Biochemist: The target is the Bacterial toxin 50 domain-containing protein from Streptobacillus felis, possibly just one domain of it.

Target sequence: MRELSKKEVKIKYSKNEFNKLQKLDNKTKIRKIESVDSLESAKKFFLERVRPETINKMENGAITGVGYNGETYTIRDYSKMGDQPVTIDINGNGFSNNKIKFIKK

Starting nanobody, numbered sequentially like the target: QVKLEESGGGLVQAGRSLRLSCAASEHILWIEVMGWFRQAPGKERESVAVISLVGGSTSYADSVKGRFTISRDNAKKTLYLQMNSLKPEDTAVYYCAAVTLGRNTPDSWGQGTQVTVSS

Folding the sequences together gives this model.
Amino acid sequence: MRELSKKEVKIKYSKNEFNKLQKLDNKTKIRKIESVDSLESAKKFFLERVRPETINKMENGAITGVGYNGETYTIRDYSKMGDQPVTIDINGNGFSNNKIKFIKK
Amino acid sequence: QVKLEESGGGLVQAGRSLRLSCAASEHILWIEVMGWFRQAPGKERESVAVISLVGGSTSYADSVKGRFTISRDNAKKTLYLQMNSLKPEDTAVYYCAAVTLGRNTPDSWGQGTQVTVSS
């Protein structure tokens, strides 16, 4: 698939970068990213920060991956959450169940 | 897991158009790329058109550029291939395919739909 190869973007993500995101509901550990297409935004965020060889699809529908600083990212299955926004959980390397909710504008 | 179902194939005269559809059920979160492939008798399967679900970029085989358009609706559950100015050389079984997040090659395929272009 010649033209399907994406230019790899490899972001070493940190707590400092997380803390620059806008808080959701005044909660320090829950941030938001707004876009016209929240699912696409969440996939892009995940793929840019996760080592591709570590991506795993769990039986419960979640997708996991390990970041370049050793933290773990989890995208939760949006279809099972009803009206819940697509959410990425981040753990390890200074993260303790930090969340990013991807909000549709 | 990801179910792909093509429709819209058939017999058509050269110069006419067809629109193929591919319905993807249930695993839209897991899909990074979708595309259309085709296989004519005695030939290897070839890529026709592909679209990234992470940015919307598209790519086409040289033989179909300017004639075929890949698209999807805003719900991102249906993939389309608009095939204009059809030629007998476009005769093939057309397959919808998907690439799961983090993979480099298709890991889900539809059953295929026959497109036959008569001169």
């Amino acid at each position: 698939m010649r033209e399907l190869s994406k230019k790899e973007v490899k972001i070493k993500y940190s707590k400092n970068e997380f803390n620059k995101l806008q808080k959701l509901d005044n909660k320090t550990k829950i941030r938001k990213i707004e876009s016209v297409d929240s699912l696409e935004s969440a996939k892009k965020f995940f793929l840019e920060r996760v080592r591709p060889e570590t991506i795993n699809k769990m039986e419960n529908g979640a997708i996991t991956g390990v970041g370049y600083n050793g933290e773990t990212y989890t995208i939760r299955d949006y279809s099972k959450m009803g009206d819940q926004p697509v959410t990425i959980d981040i753990n390890g390397n200074g993260f303790s169940n930090n969340k990013i909710k991807f909000i549709k504008k | 897991q990801v179910k792909l179902e093509e429709s819209g194939g058939g017999l058509v005269q050269a110069g006419r158009s067809l629109r193929l559809s591919c319905a993807a059920s249930e695993h839209i979160l897991w899909i990074e790329v979708m595309g259309w492939f085709r296989q004519a008798p005695g030939k290897e399967r070839e890529s026709v058109a592909v679209i990234s679900l992470v940015g919307g970029s598209t790519s086409y085989a040289d033989s179909v550029k300017g004639r075929f358009t890949i698209s999807r609706d805003n719900a991102k559950k249906t993939l389309y291939l608009q095939m204009n100015s059809l030629k007998p050389e476009d005769t093939a079984v057309y397959y919808c395919a998907a690439v799961t997040l983090g993979r480099n090659t298709p890991d889900s395929w539809g059953q295929g739909t026959q497109v036959t272009v008569s001169s």

All structures and binding outcomes here come from computational prediction rather than measurement.

What happens in the first trial, with asparagine in place of the nanobody's Glu26 and glutamine in place of Ile28?

Structural biologist: Predicted affinity is much lower, so the starting sequence remains the working design. In CDR1, Glu26 has no lasting target contact, while Ile28 rests against the target's Leu39 and hydrogen-bonds through its backbone to Lys43. The variant has no reliable pose. Polar glutamine may suit Leu39 poorly, but the two mutations cannot be separated.

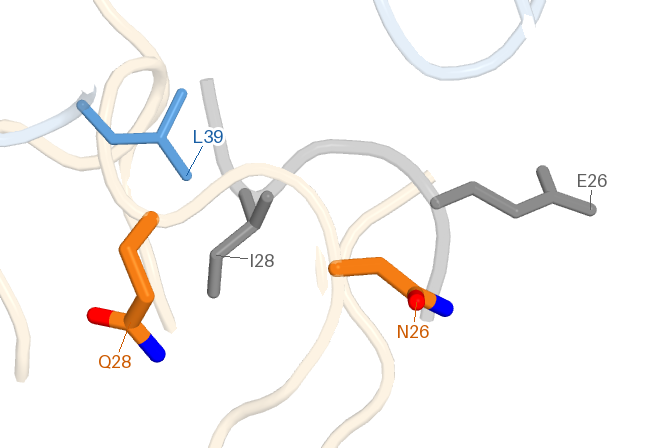
Gln28, introduced with Asn26, is shown by target Leu39, with old side chains gray, new ones orange and target residues blue. These views use one predicted model apiece and draw its polar contacts as dashes; some don't hold up in repeat predictions, and the text doesn't count them.

Biochemist: And valine in place of Ile28, alone?

Structural biologist: It comes out far behind in the prediction, with no convincing binding position, and is dropped. Valine is still hydrophobic but one carbon shorter, which suggests that reaching the target's Leu39 takes some size.

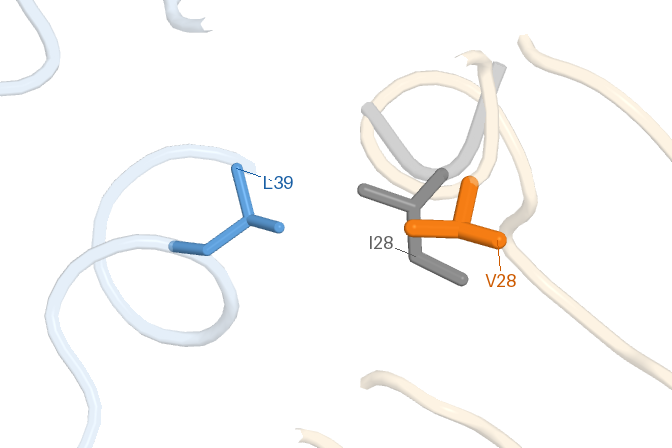
Valine in place of Ile28 is laid onto the earlier pose beside target Leu39.

Biochemist: What about leucine in place of Pro106, in CDR3?

Structural biologist: That underperforms in silico, so proline stays. Pro106 lies against the target's Met1, and with leucine the pose becomes uncertain. Both residues are nonpolar, so the ring's restraint on the loop may be what matters.

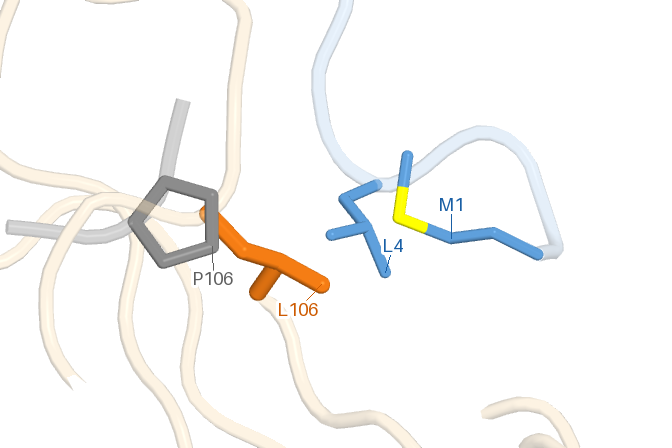
Leucine in place of Pro106 appears with target Met1 and Leu4.

Biochemist: Suppose CDR1 takes asparagine in place of Leu29 and tyrosine in place of Ile31.

Structural biologist: Predicted affinity is far lower, and neither is kept. Leu29 nestles against the target's Leu39, Lys43 and Ile75, while the backbone of Ile31 bonds to Lys43. No dependable pose survives. Asparagine could weaken the hydrophobic contact, or tyrosine could crowd the loop.

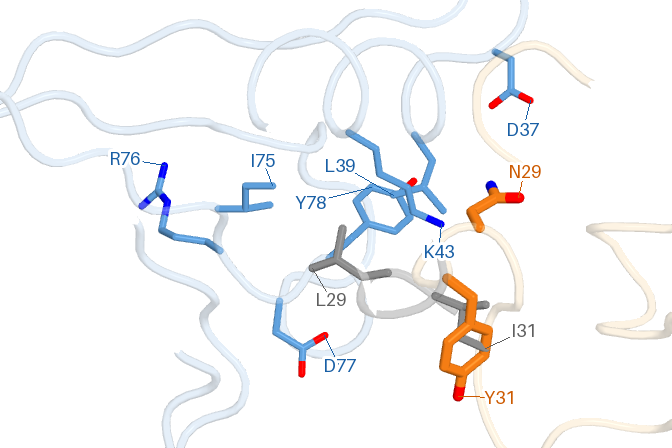
Asn29 and Tyr31 are laid onto the earlier pose, near target residues including Leu39, Lys43 and Ile75.

Biochemist: How does leucine in place of Ser52 fare, in CDR2?

Structural biologist: It underperforms badly in silico and is discarded. Ser52 has no consistent target contact, yet the variant cannot be placed confidently. The contacts don't explain this; perhaps the loop needs a small residue here.

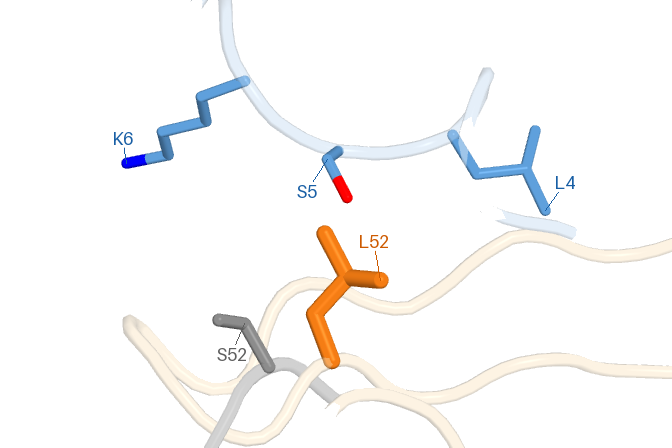
Leucine in place of Ser52 is shown with target Leu4, Ser5 and Lys6.

Biochemist: What does tyrosine in place of Ile28 do?

Structural biologist: Predicted affinity is higher, and this becomes the working design. Tyr28 keeps both the contact with the target's Leu39 and the backbone bond to Lys43. Its neighbours adjust: Leu29 leaves Leu39 and gains the target's Ile63 and Arg76, while Trp30 trades contact with Ala62 for a hydrogen bond to the target's Gly61 backbone. The broad ring plausibly covers Leu39 while letting CDR1 settle better.

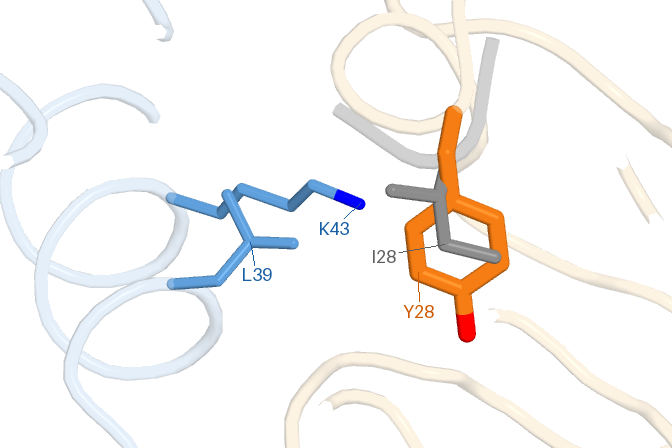
Tyrosine in place of Ile28 appears beside target Leu39 and Lys43.

Biochemist: What of isoleucine in place of Thr100 with glutamate in place of Thr105, both in CDR3?

Structural biologist: The pair comes out behind in the prediction and is not adopted. Thr100 touches and hydrogen-bonds to the target's Lys57, and Thr105 grazes Arg2; neither replacement holds a contact. The nanobody's Leu101 also loses its backbone bond to Lys57, and Leu29 loses the target's Ile63. Removing the hydroxyl at 100 is a plausible cause, though it isn't tested alone.

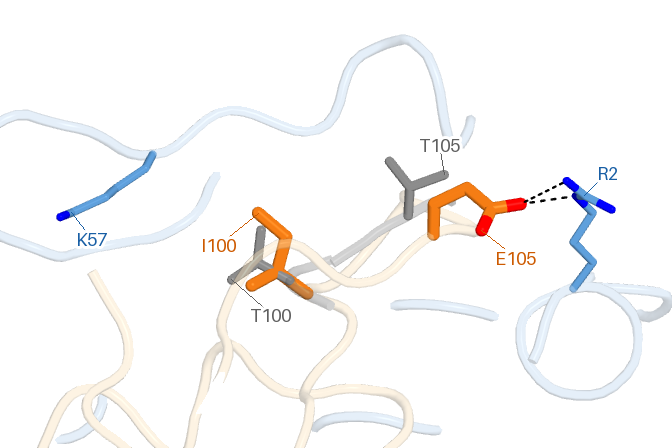
Ile100 and Glu105 are shown with target Arg2 and Lys57.

Biochemist: And glutamate in place of Asn104?

Structural biologist: Predicted affinity is lower, so asparagine stays. Asn104 brushes the target's Arg2, but glutamate forms no salt bridge there and only skims Met1 and Ser5. The nanobody's Val33 gains the target's Leu4, while Trp30 loses its packing on Gly61 and Leu101 its backbone bond to Lys57. Those losses may outweigh the gain.

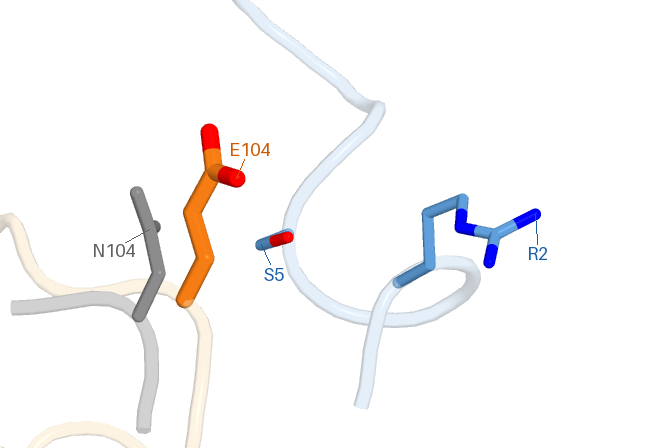
Glutamate in place of Asn104 appears with target Arg2 and Ser5.

Biochemist: How about proline in place of Tyr28 together with tryptophan in place of Leu101?

Structural biologist: That falls far behind in the prediction and is set aside. Pro28 loses the target's Leu39 and Lys43, and the pose shifts. Leu101 lies against the target's Leu47 and Ile63, whereas Trp101 spreads over Leu39, Lys43, Ile63 and Ile75 through Asp77, hydrogen-bonding to Lys43 and Gly61. Meanwhile Leu29 loses the target's Arg76 and Asp77, and Trp30 its bond to Gly61. Tryptophan seems to take over CDR1's site without making up for it, though either mutation could drive the shift.

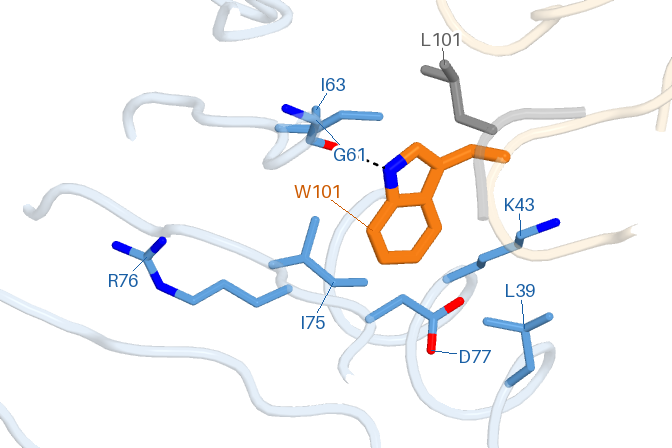
Tryptophan in place of Leu101 is shown near target Leu39, Lys43, Ile63 and Ile75, with the old binder laid onto the new pose.

Biochemist: What happens with histidine in place of Tyr28?

Structural biologist: Predicted affinity is much lower, and tyrosine remains. The contacts with the target's Leu39 and Lys43 give way to an unsettled pose. Histidine is aromatic but smaller and more polar. Taken with isoleucine and valine, this suggests a need for ample nonpolar surface.

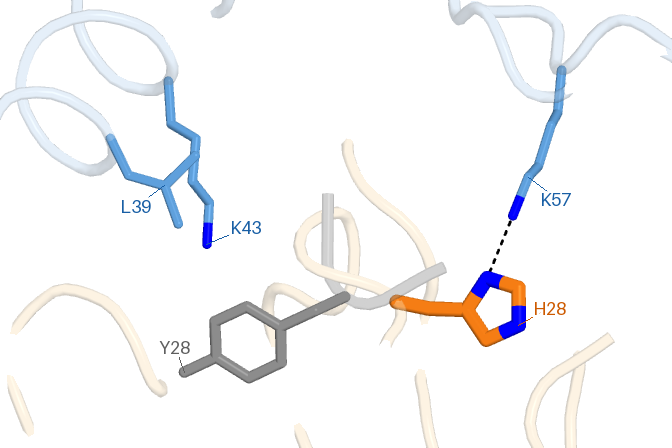
Histidine in place of Tyr28 appears with target Leu39, Lys43 and Lys57.

Biochemist: And asparagine in place of Leu53, in CDR2?

Structural biologist: It underperforms by a wide margin in silico, yields no trustworthy pose and is dropped. Leu53 only grazes the target's Glu40 and Lys43, too little to explain the result. Its hydrophobic side chain may instead support the nanobody's loops.

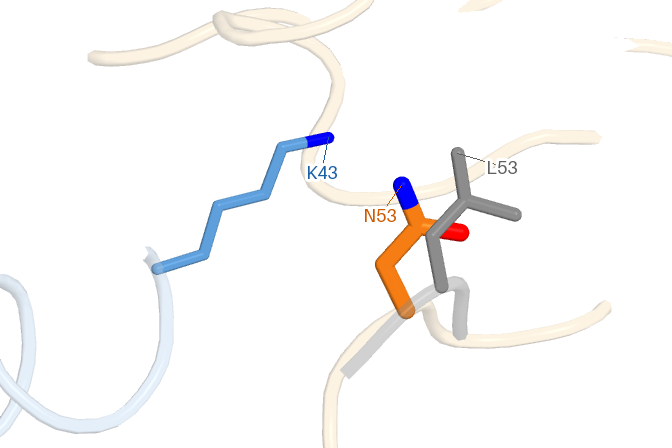
Asparagine in place of Leu53 is laid onto the earlier pose beside target Lys43.

Biochemist: How does tryptophan in place of Leu29 compare?

Structural biologist: It comes out behind the working design in the prediction, so leucine stays. Leu29 fits against the target's Ile63, Ile75, Arg76 and Asp77. Tryptophan keeps Ile75 and Asp77, hydrogen-bonds to the latter and reaches Leu39, but gives up Ile63 and Arg76. Elsewhere, Tyr28 loses its bond to the target's Lys43, Asn74 its contact with Asp37, and Thr100 its packing on Lys57. The larger ring probably unseats its surroundings.

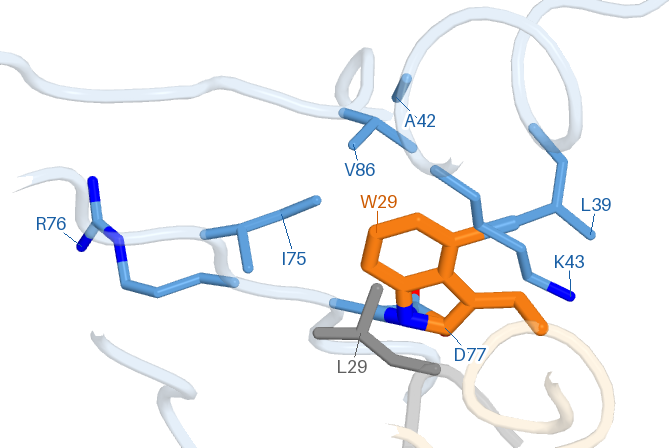
Tryptophan in place of Leu29 is shown among target residues including Leu39, Ile75 and Asp77.

Biochemist: What about lysine in place of Leu29, with glycine in place of Ala97?

Structural biologist: Predicted affinity is far lower, with no secure pose, and both are rejected. Lysine brings a charge to the target's Ile63 and Ile75, which nearby Asp77 may not offset. Ala97 only skims the target's Met1, but glycine could loosen the base of CDR3, so the cause remains open.

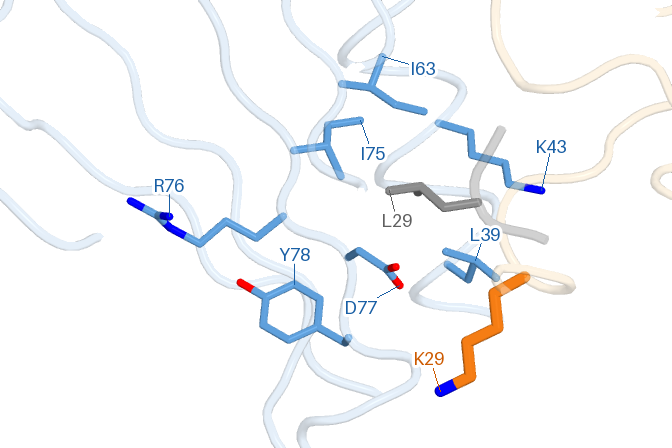
Lysine in place of Leu29 appears among target residues including Ile63, Ile75 and Asp77.

Biochemist: And isoleucine in place of Leu101?

Structural biologist: This outperforms the working design in silico and replaces it. Ile101 keeps the target's Leu47 and the backbone bond to Lys57, while exchanging Ile63 for Ile55. The nanobody's Leu29 gains Lys43, and Thr100 stops packing on Lys57 but still hydrogen-bonds to it. Branching nearer the backbone may fit this hydrophobic patch better at the same size.

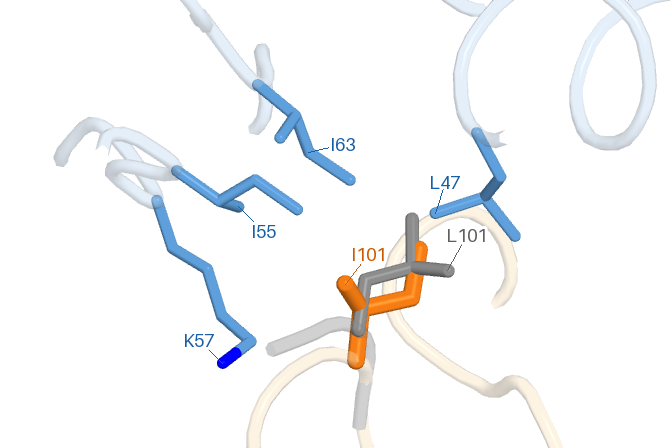
Isoleucine in place of Leu101 is shown with target Leu47, Ile55, Lys57 and Ile63.

Biochemist: What follows from leucine in place of Met34, in CDR1?

Structural biologist: It lands far behind in the prediction, and methionine is retained. A faint contact with the target's Met1 disappears, and the nanobody's Lys77 loses a salt bridge to the target's Asp77 and a hydrogen bond to Ser79. This position usually faces a nanobody's core, so altered internal packing may be responsible.

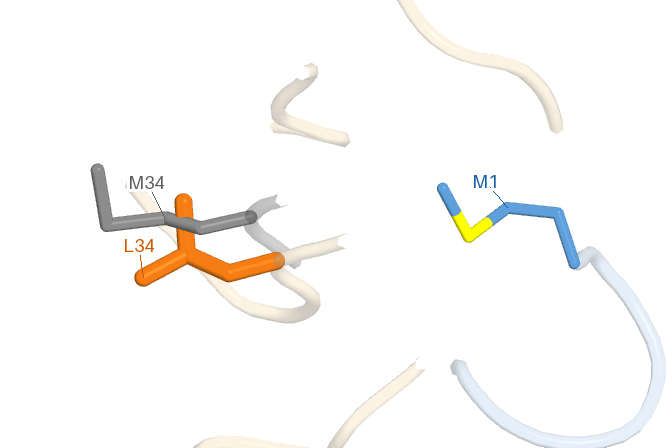
Leucine in place of Met34 appears with target Met1.

Biochemist: Suppose CDR2 has aspartate in place of Gly56 and arginine in place of Ser57.

Structural biologist: Predicted affinity is much lower, so neither goes forward. Ser57 merely brushes the target's Leu4, whereas arginine rests on it and bonds to its backbone. Asp56 loses glycine's light contact with the target's Glu40. These contacts don't account for the drop; strain from replacing a turn glycine is one possibility.

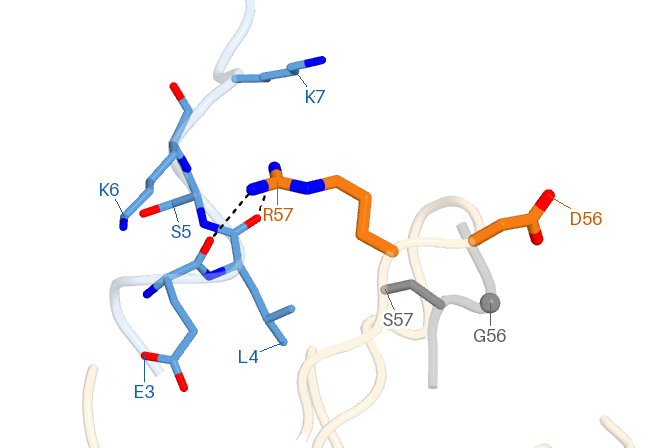
Arg57 and Asp56 are shown with target Glu3 through Lys7.

Biochemist: What about lysine in place of Tyr28 and valine in place of Thr100?

Structural biologist: They underperform heavily in silico, leave the pose unresolved and are discarded. Lysine puts a positive charge by the target's Leu39 and Lys43, and valine lacks the hydroxyl that bonds to Lys57. Either could do the damage.

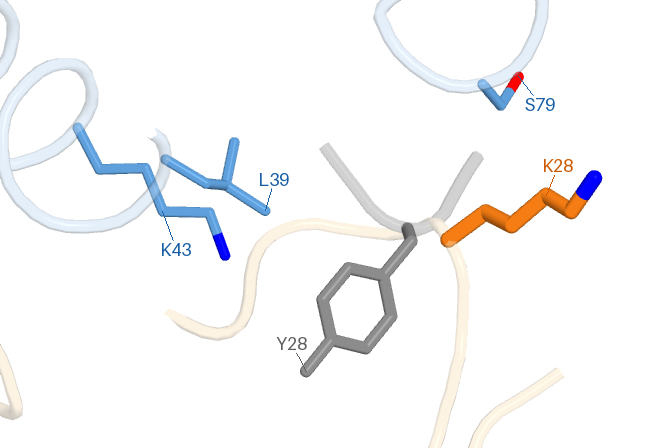
Lysine in place of Tyr28 appears with target Leu39, Lys43 and Ser79.

Biochemist: And aspartate in place of Gly35, in CDR1, with aspartate in place of Gly55, in CDR2?

Structural biologist: The pair comes out ahead in the prediction and joins the working design. Position 35 moves from grazing the target's Met1 to grazing Arg2, and Asp55 keeps only light contact with Glu40, losing glycine's backbone bond. The gains lie elsewhere: Leu53 bonds through its backbone to the target's Lys43, while Ser59 rests on Arg2 and Tyr60 makes a backbone bond to it. Asn74 loses its packing on the target's Asp37, and Lys77 its salt bridge to Asp77. Negative charge may suit this lysine-rich target, but neither aspartate can be credited alone.

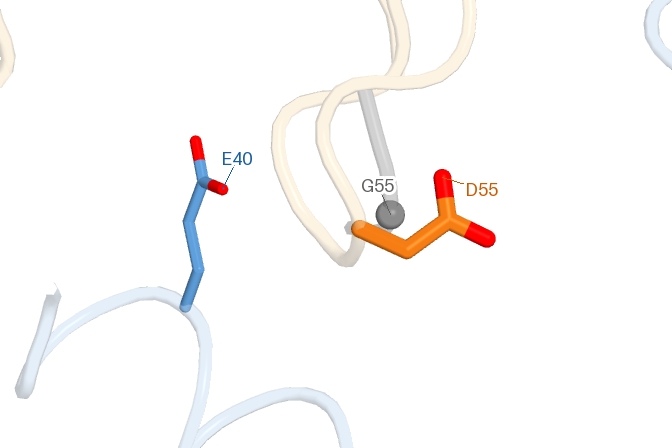
Aspartate in place of Gly55 is shown beside target Glu40.

Biochemist: Which design is best overall?

Structural biologist: The one carrying Tyr28, Asp35, Asp55 and Ile101. Its predicted affinity is far higher than the starting nanobody's, and its interface is modelled with confidence.

Final sequence: QVKLEESGGGLVQAGRSLRLSCAASEHYLWIEVMDWFRQAPGKERESVAVISLVDGSTSYADSVKGRFTISRDNAKKTLYLQMNSLKPEDTAVYYCAAVTIGRNTPDSWGQGTQVTVSS

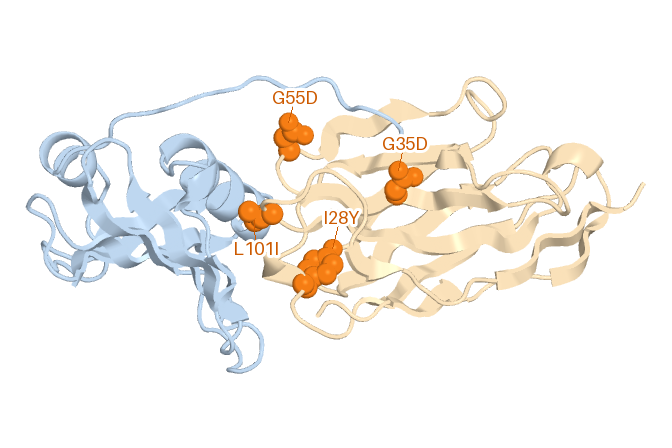
The whole final complex has the target in pale blue, the nanobody in pale orange and side chains that differ from the start as orange spheres.

Biochemist: So what does this target want from a binder?

Structural biologist: The predictions favor well-fitted hydrophobic contacts from CDR1: a large, mostly nonpolar residue at 28, tyrosine being the best tried, against the target's Leu39; leucine at 29 against Ile63 and Ile75; and Trp30 across Lys57, Gly61 and Ile63. In CDR3 they favor isoleucine at 101 against the target's Leu47 and Ile55, proline at 106 against Met1, and probably a hydroxyl at 100 for Lys57.

Polar contacts complete the modelled interface. The backbones of the nanobody's Ile31 and Leu53 bond to the target's Lys43, with Val54 packed alongside. Framework Arg72 and Asn74 engage the target's Glu40, while Ser47 and Tyr60 hold Arg2. Aspartates at 35 and 55 are favored as a pair.

The predictions argue against smaller or more polar side chains at 28, extra bulk at 29, and probably polar residues there too. They also favor leaving the nanobody's Met34, Ser52, Leu53 and Asn104 alone, even though their side chains make little contact with the target.